Fitting a nanobody to a Streptomyces peptidase inhibitor

Aromatic rings, exposed backbone and an arginine make a demanding mixture for a binder. The rings call for nonpolar cover, the backbone needs accurately placed hydrogen bonds, and the charge is costly to bury without a partner. Here a nanobody faces all three at one site on a Streptomyces protein of peptidase inhibitor family I36.

The target: MSMSTVLRKAGALAVAITAAITLGTSQAQATTAAGTVHGCPSGAFCIYPENAEWNNDVPSHIYWEGMYNLVDQYGHHYLLNNQTDGWVVDICRKYNGVDCPWYMVQGASWSLDLTEINSVVLRPRW

The starting nanobody: QVKLQQSGGGLVQPGGSLRLSCAASESVSNNSLMGWYRQAPGNQRELVATISFNGYTYYADSVKGRFTISRDNAKNTVYLQMNNLEPGDTAVYYCNLESFSPEYGRRDYWGQGTQVTVSS

This is the structural model for those sequences.
Amino acid sequence: MSMSTVLRKAGALAVAITAAITLGTSQAQATTAAGTVHGCPSGAFCIYPENAEWNNDVPSHIYWEGMYNLVDQYGHHYLLNNQTDGWVVDICRKYNGVDCPWYMVQGASWSLDLTEINSVVLRPRW
Amino acid sequence: QVKLQQSGGGLVQPGGSLRLSCAASESVSNNSLMGWYRQAPGNQRELVATISFNGYTYYADSVKGRFTISRDNAKNTVYLQMNNLEPGDTAVYYCNLESFSPEYGRRDYWGQGTQVTVSS
């Protein structure tokens, strides 16, 4: 992954610089989170080891834009979508980004059983 | 199920401001997006702005710098501050909640809509 991908994922910077929200303003600006969360770099999607919660803030896998087939991921894992620019992560039952009935929105985290999840797709929501 | 109650809207002159509100009847998932879409007569419904549970925002290009979306999670409410309104902003504005969960998959809720009219 290139630095431009990371910077592109900080596109909440177009609403950037944390600004106070008053009567429906500025909270959006404050949410241009640019920092590492639980060891997951800004702009990335992260998976943590089975049954290890946040694993002392050390992800086992760090993903950047694209499609990724998951291998040997069984049981419950913590997942964190720390991407920027409203990017989502499709959670797909089949390999190669096929059969993706839901996705994780920017900022979401889950404890999810990955046994029947076979790929993820990091993409713009649109 | 979740109900979305909208308020705000109305008639305003160009350059004016309005504030829309949308309250969800229950707490929403951290894997959710709330926001507004709008639809003018003869057009498809188009995205205006969204905000995640954690406060990350997205804006359509046509409203960037003029509209600001925000949320109050304690009240399950999102707000759209619309400044410097233009006649092209005239539309029915619909609040939307989209959420995902392993238990229920995908849910998509819409508010009743409110008219915003910008006319000189």

Every structure and binding effect described here is computed rather than measured. Each variant is made from the best design so far, called the parent, and is compared with it.

At the start, the nanobody's first binding loop, CDR1, hydrogen-bonds to target backbone. CDR2 lies against target Q106 and G107, while CDR3 covers the rings of target W102, Y103 and W110. Binder E98 forms a salt bridge with target R125, and from the nanobody's framework, Y37 hydrogen-bonds to that arginine and L47 rests against target W126.

The first variant is Y56->F + P102->G. Binder Y56, in CDR2, lies against target A33, Q106 and G107, and binder P102, in CDR3, against target W110 and L112. With these substitutions, recognition of the target is predicted to deteriorate sharply. No reliable bound arrangement emerges, and the parent stays. Phenylalanine lacks tyrosine's hydroxyl, while glycine gives up proline's nonpolar ring and rigidity. Either loss could be responsible.

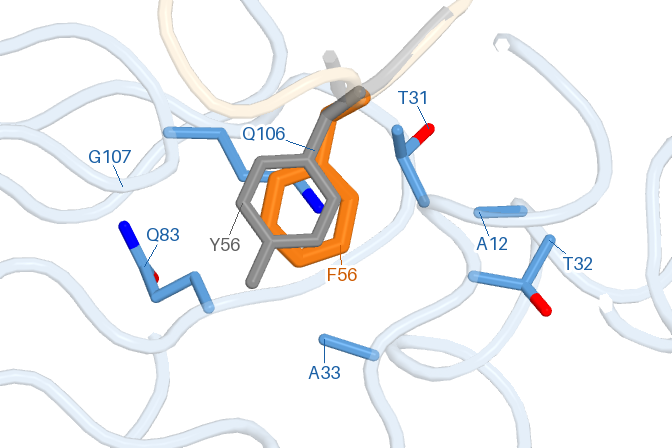
Y56->F overlaid on the parent's pose near target A33, Q106 and G107, with the old side chain gray, the new one orange and target residues blue. These views use one predicted model apiece and draw its polar contacts as dashes; some don't hold up in repeat predictions, and the text doesn't count them.

Next comes T57->Y, at a CDR2 position with no consistent contact with the target. Next to the parent, this variant is predicted to bind worse. The tyrosine does reach target A30, a reminder that an added contact need not improve an interface.

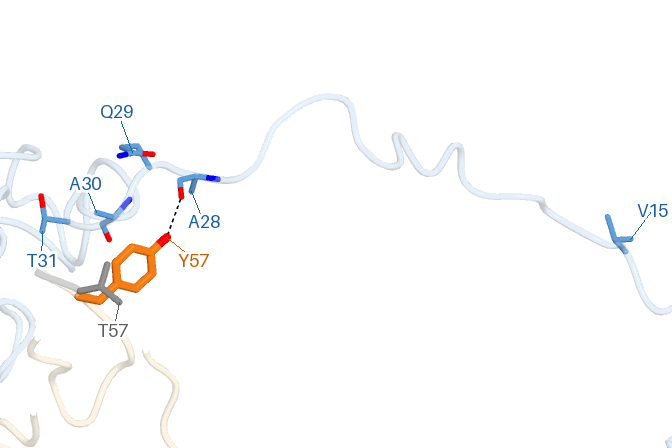
T57->Y with target Q29, A30 and T31.

T57->I swaps the same unengaged threonine for another branched side chain, this one entirely nonpolar. The predicted affinity declines. Isoleucine makes no lasting contact either, so the contacts do not explain the result. Since both replacements are larger and more hydrophobic, a small polar residue may simply suit this spot.

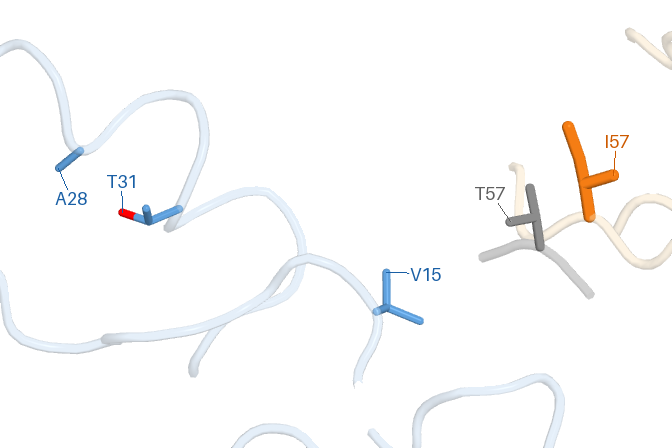
T57->I with target V15, A28 and T31.

Y56->F + F100->W removes the hydroxyl from the tyrosine beside target A33, Q106 and G107, and enlarges the CDR3 ring that meets target W102 and Y103. Modelled binding moves steeply downward, and the nanobody cannot be placed with confidence. Y56->F now appears in two poor variants, which casts suspicion on it, but each has a second substitution that could account for the loss.

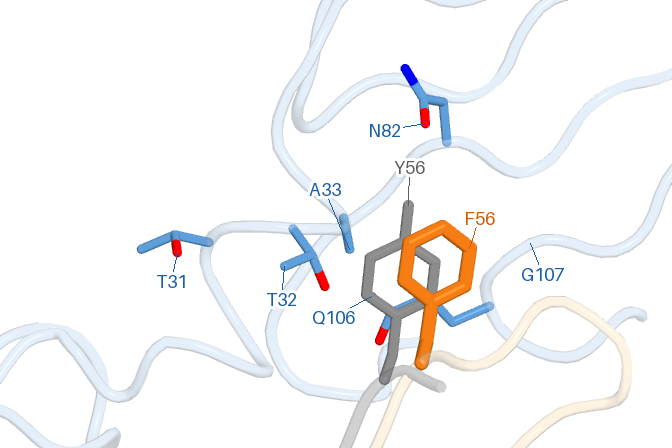
Y56->F with target T32, A33, Q106 and G107.

N30->I + N54->G replaces two asparagines that hydrogen-bond to backbone: N30 in CDR1 to target S109, and N54 in CDR2 to target G107. Should both change, recognition is expected to become far poorer. The model finds no convincing complex. Neither replacement can make a side-chain hydrogen bond, which may be the trouble, though their effects cannot be separated.

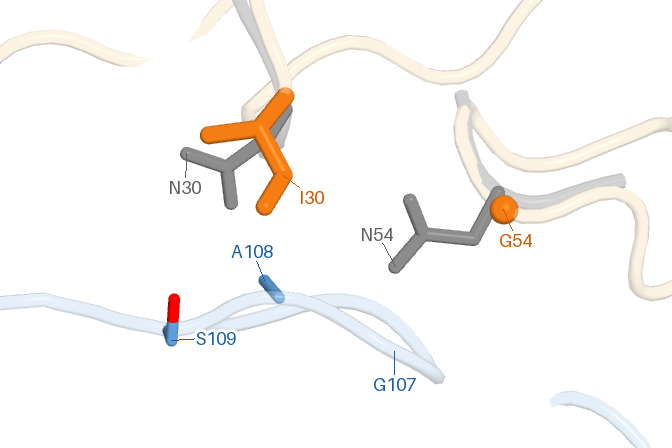
N30->I + N54->G overlaid on the parent's pose, with target G107, A108 and S109.

N30->S + F100->L shortens the CDR1 residue bonded to the backbone of target S109 and puts an aliphatic side chain in place of the ring against target W102 and Y103. This variant is predicted to bind better than the parent, and both substitutions are carried forward. Binder S30 has no persistent contact, while L100 keeps both aromatic partners. Leucine may fit against those rings more comfortably, or serine may suit its loop better; neither can take the credit alone. The bond to target S109 appears dispensable, at least in this combination.

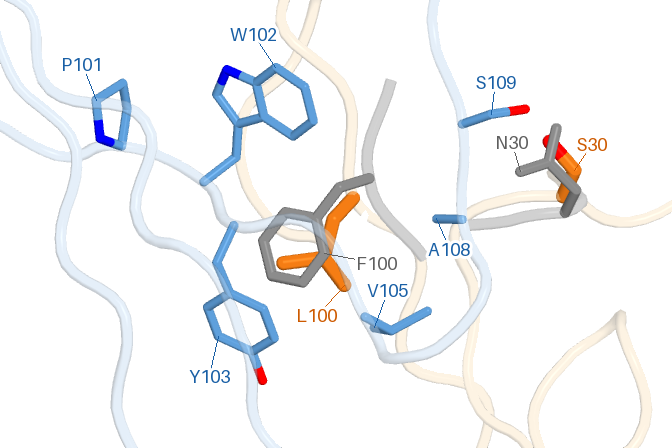
N30->S + F100->L with target W102, Y103, A108 and S109.

On this new parent, S32->G removes a CDR1 side chain that only grazes target V105. The computed affinity falls a long way. Glycine still brushes the same valine, but the hydrogen bond from binder Y37 to target R125 disappears. One possibility is that serine helps hold CDR1 in shape, so that a more flexible glycine disturbs the interface beyond its own position.

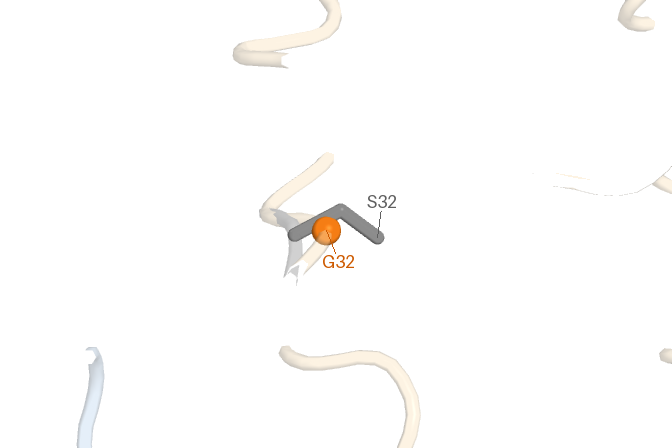
S32->G, with the parent overlaid on the variant's pose.

N31->F puts an aromatic ring where a CDR1 asparagine hydrogen-bonds to the backbone of target Y103 and V105 and leans on target W110. Per the model, binding drops far below the parent's, with no trustworthy pose. A ring might seem a natural neighbour for tryptophan, but it cannot replace the amide's hydrogen bonds and may crowd the site.

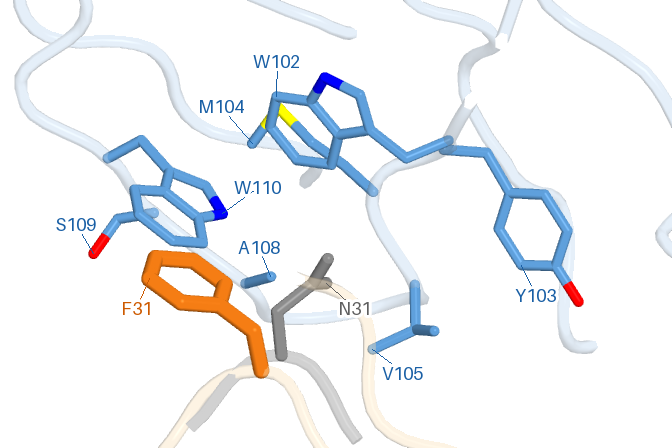
N31->F overlaid on the parent's pose, with target Y103, V105 and W110.

N31->V tries a much smaller nonpolar residue against the same backbone groups and tryptophan. Recognition is predicted to deteriorate severely, again without a dependable complex. Bulk alone is therefore an unlikely explanation. Both replacements lack the amide, which suggests that its bonds to the target backbone are what matter.

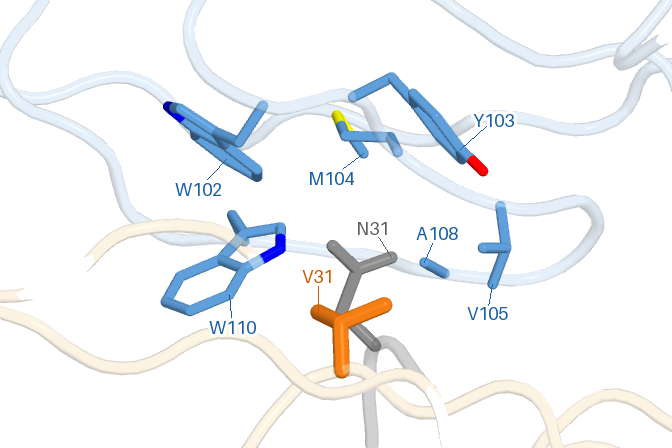
N31->V overlaid on the parent's pose, with target Y103, V105 and W110.

S30->L + P102->I alters a CDR1 serine with no regular partner and the CDR3 proline, which in this parent nestles against target W102, W110 and L112. Compared with the parent, the variant is expected to bind far worse, and its placement is uncertain. Isoleucine keeps the nonpolar character but not proline's backbone constraint, so loop shape may be at issue. The leucine could also contribute.

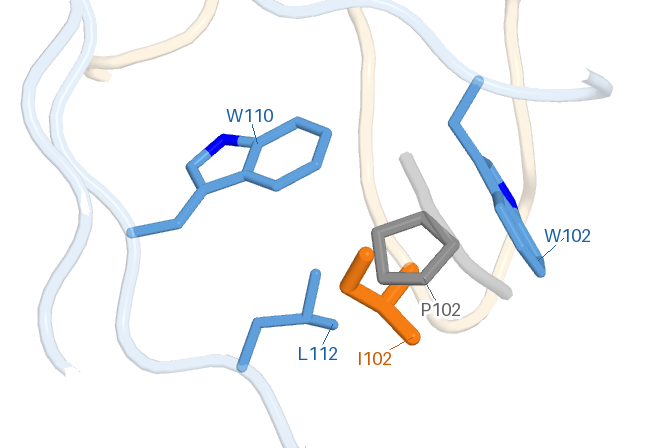
P102->I with target W102, W110 and L112.

E98->D + L100->Y changes two CDR3 residues. Binder E98 pairs with the charge of target R125 and both touches and hydrogen-bonds to target Y103, while binder L100 covers target W102 and Y103. Predicted affinity declines steeply, leaving no reliable pose to inspect. Aspartate keeps the charge but is one carbon shorter, perhaps too short to serve both partners, and the bulkier tyrosine may fit poorly as well.

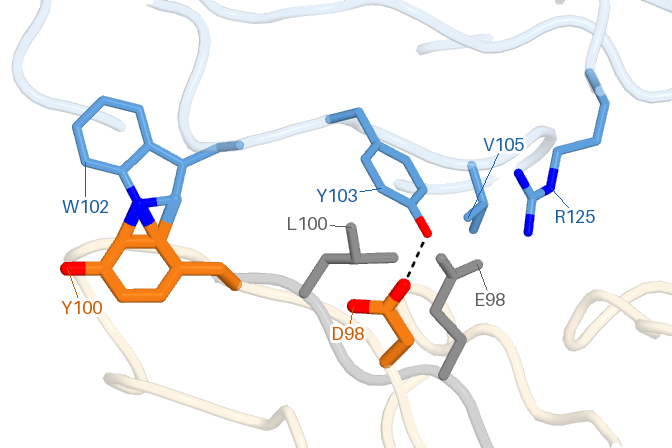
E98->D + L100->Y with target W102, Y103 and R125.

L33->D + L100->G replaces two leucines, one in CDR1 against target V105 and R125, the other in CDR3 against target W102 and Y103. In the model, binding moves sharply downward and no clear complex forms. Although aspartate could in principle pair with the arginine, the two substitutions remove much nonpolar surface, and a charge beside the valine is probably costly.

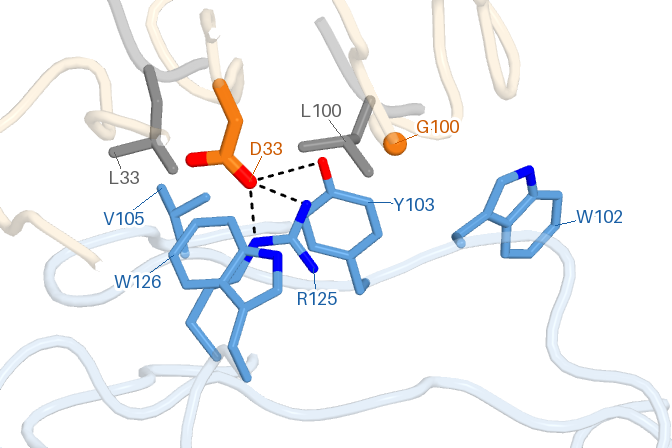
L33->D + L100->G with target W102, Y103, V105 and R125.

Y58->R + S101->D introduces two charges. Binder Y58, in CDR2, makes only glancing contact with target D85 in this parent, and binder S101, in CDR3, sits against target W110. With both in place, recognition is predicted to suffer greatly. There is no credible pose, and so no evidence of a salt bridge to target D85. The new arginine might be repelled by target R125, or the aspartate might be poorly solvated beside the tryptophan.

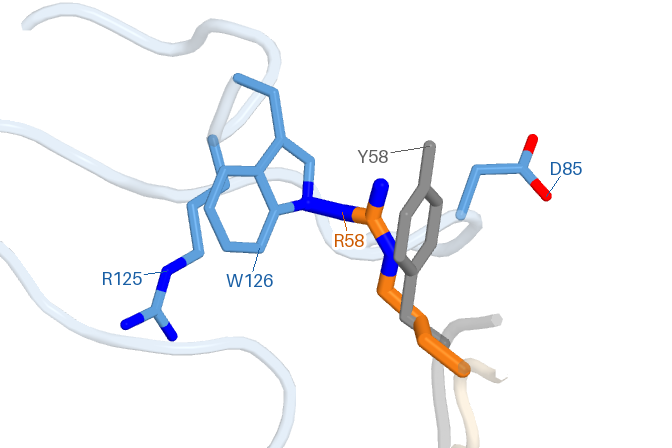
Y58->R with target D85, R125 and W126.

P102->Y changes only the CDR3 proline, offering an aromatic ring to its neighbours, target W102, W110 and L112. The computed affinity declines sharply, and the model cannot settle on a bound arrangement. This time the loss belongs to a single substitution. Glycine, isoleucine and tyrosine differ widely in size, yet each appears here in a much poorer variant, which is consistent with a need for proline's hold on the loop's shape. Tyrosine may also be too large for the space.

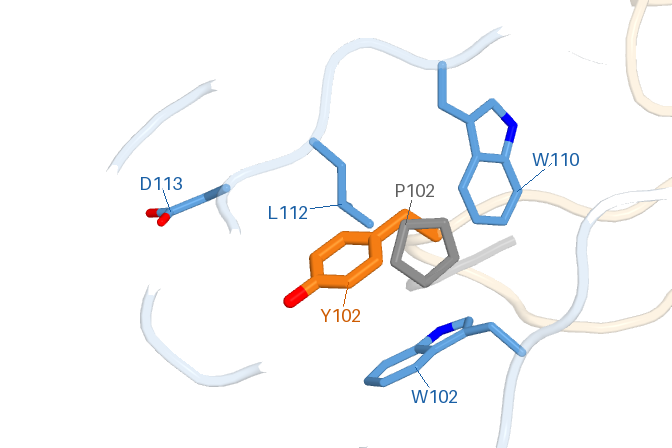
P102->Y with target W102, W110 and L112.

Y58->R + E98->F combines the earlier change near target D85 with replacement of the glutamate that engages target Y103 and R125. This variant is modelled as binding much worse than the parent, with no settled position on the target. Losing the salt bridge and hydrogen bond is a plausible cause. However, neither position has been changed alone, so the blame remains unassigned.

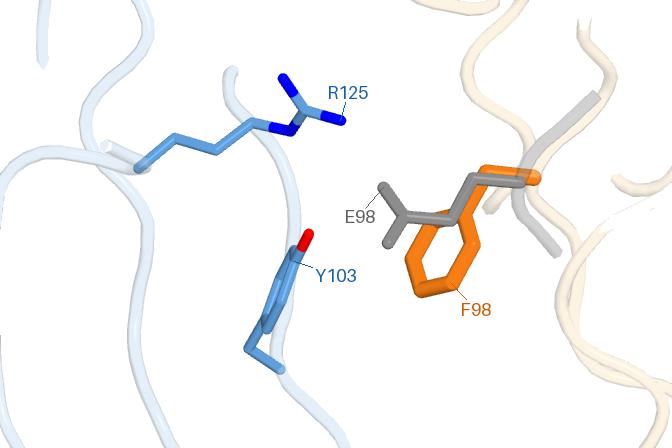
E98->F overlaid on the parent's pose, with target Y103 and R125.

L33->Y puts a larger, aromatic side chain where the CDR1 leucine meets target V105 and R125. The predicted affinity improves, and the substitution is kept. Tyrosine retains both partners and also reaches target Y103. Contacts shift around it: binder T50 now touches and hydrogen-bonds to target R125, while binder Y37 loses its bond to that arginine. Binder Y56 gains a hydrogen bond to the backbone of target D85, and both it and binder N54 let go of target G107. The broader ring probably fills the space more fully, though the rearranged CDR2 contacts may supply part of the gain.

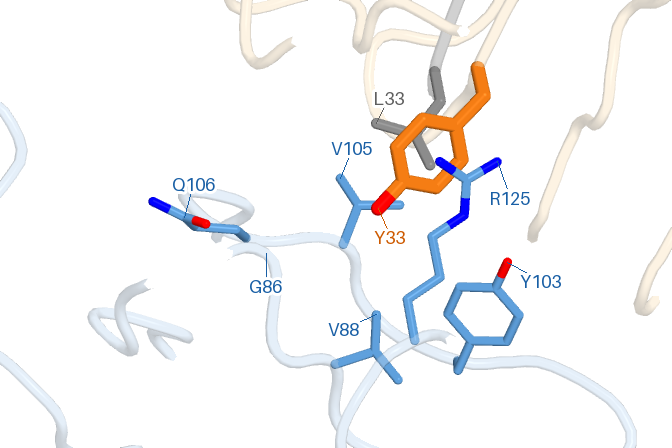
L33->Y with target Y103, V105 and R125.

The best design overall carries N30->S + L33->Y + F100->L. It is predicted to bind far better than the starting nanobody, and its interface is modelled with confidence.

Its sequence: QVKLQQSGGGLVQPGGSLRLSCAASESVSSNSYMGWYRQAPGNQRELVATISFNGYTYYADSVKGRFTISRDNAKNTVYLQMNNLEPGDTAVYYCNLESLSPEYGRRDYWGQGTQVTVSS

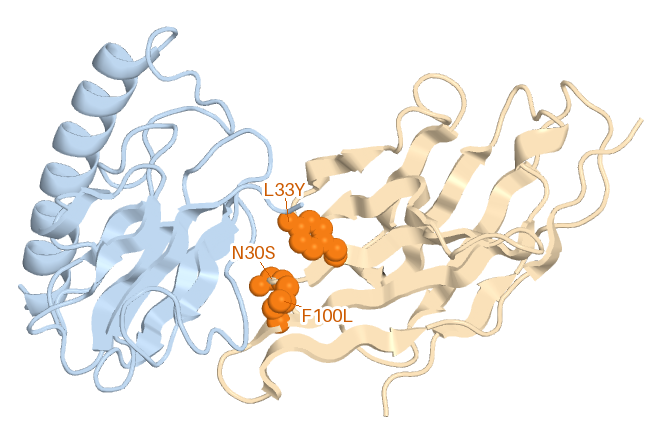
The whole final complex, with the target pale blue, the nanobody pale orange and the side chains that differ from the start as orange spheres.

Taken together, the predictions favor a binder that answers each part of this site in kind. For the exposed backbone of target Y103 and V105, they favor an asparagine at binder position 31. For the patch of target W102, Y103, W110 and L112, they favor compact nonpolar cover from binder P102 and L100, although the leucine's benefit is seen only alongside N30->S. Around target R125, they favor a tyrosine at binder position 33, with binder E98 supplying the opposite charge and binder T50 a hydrogen bond. Binder Y56 bonds to the backbone of target D85 and G86, and binder L47 and Y58 complete the interface against target W126.

The clearest things to avoid in the binder, according to the single substitutions, are a nonpolar residue at 31, glycine at 32, a larger hydrophobic residue at 57 and tyrosine in place of the proline at 102. The paired substitutions also argue, less directly, against removing the hydroxyl of binder Y56, shortening or neutralizing binder E98, and adding charges at binder positions 33, 58 or 101.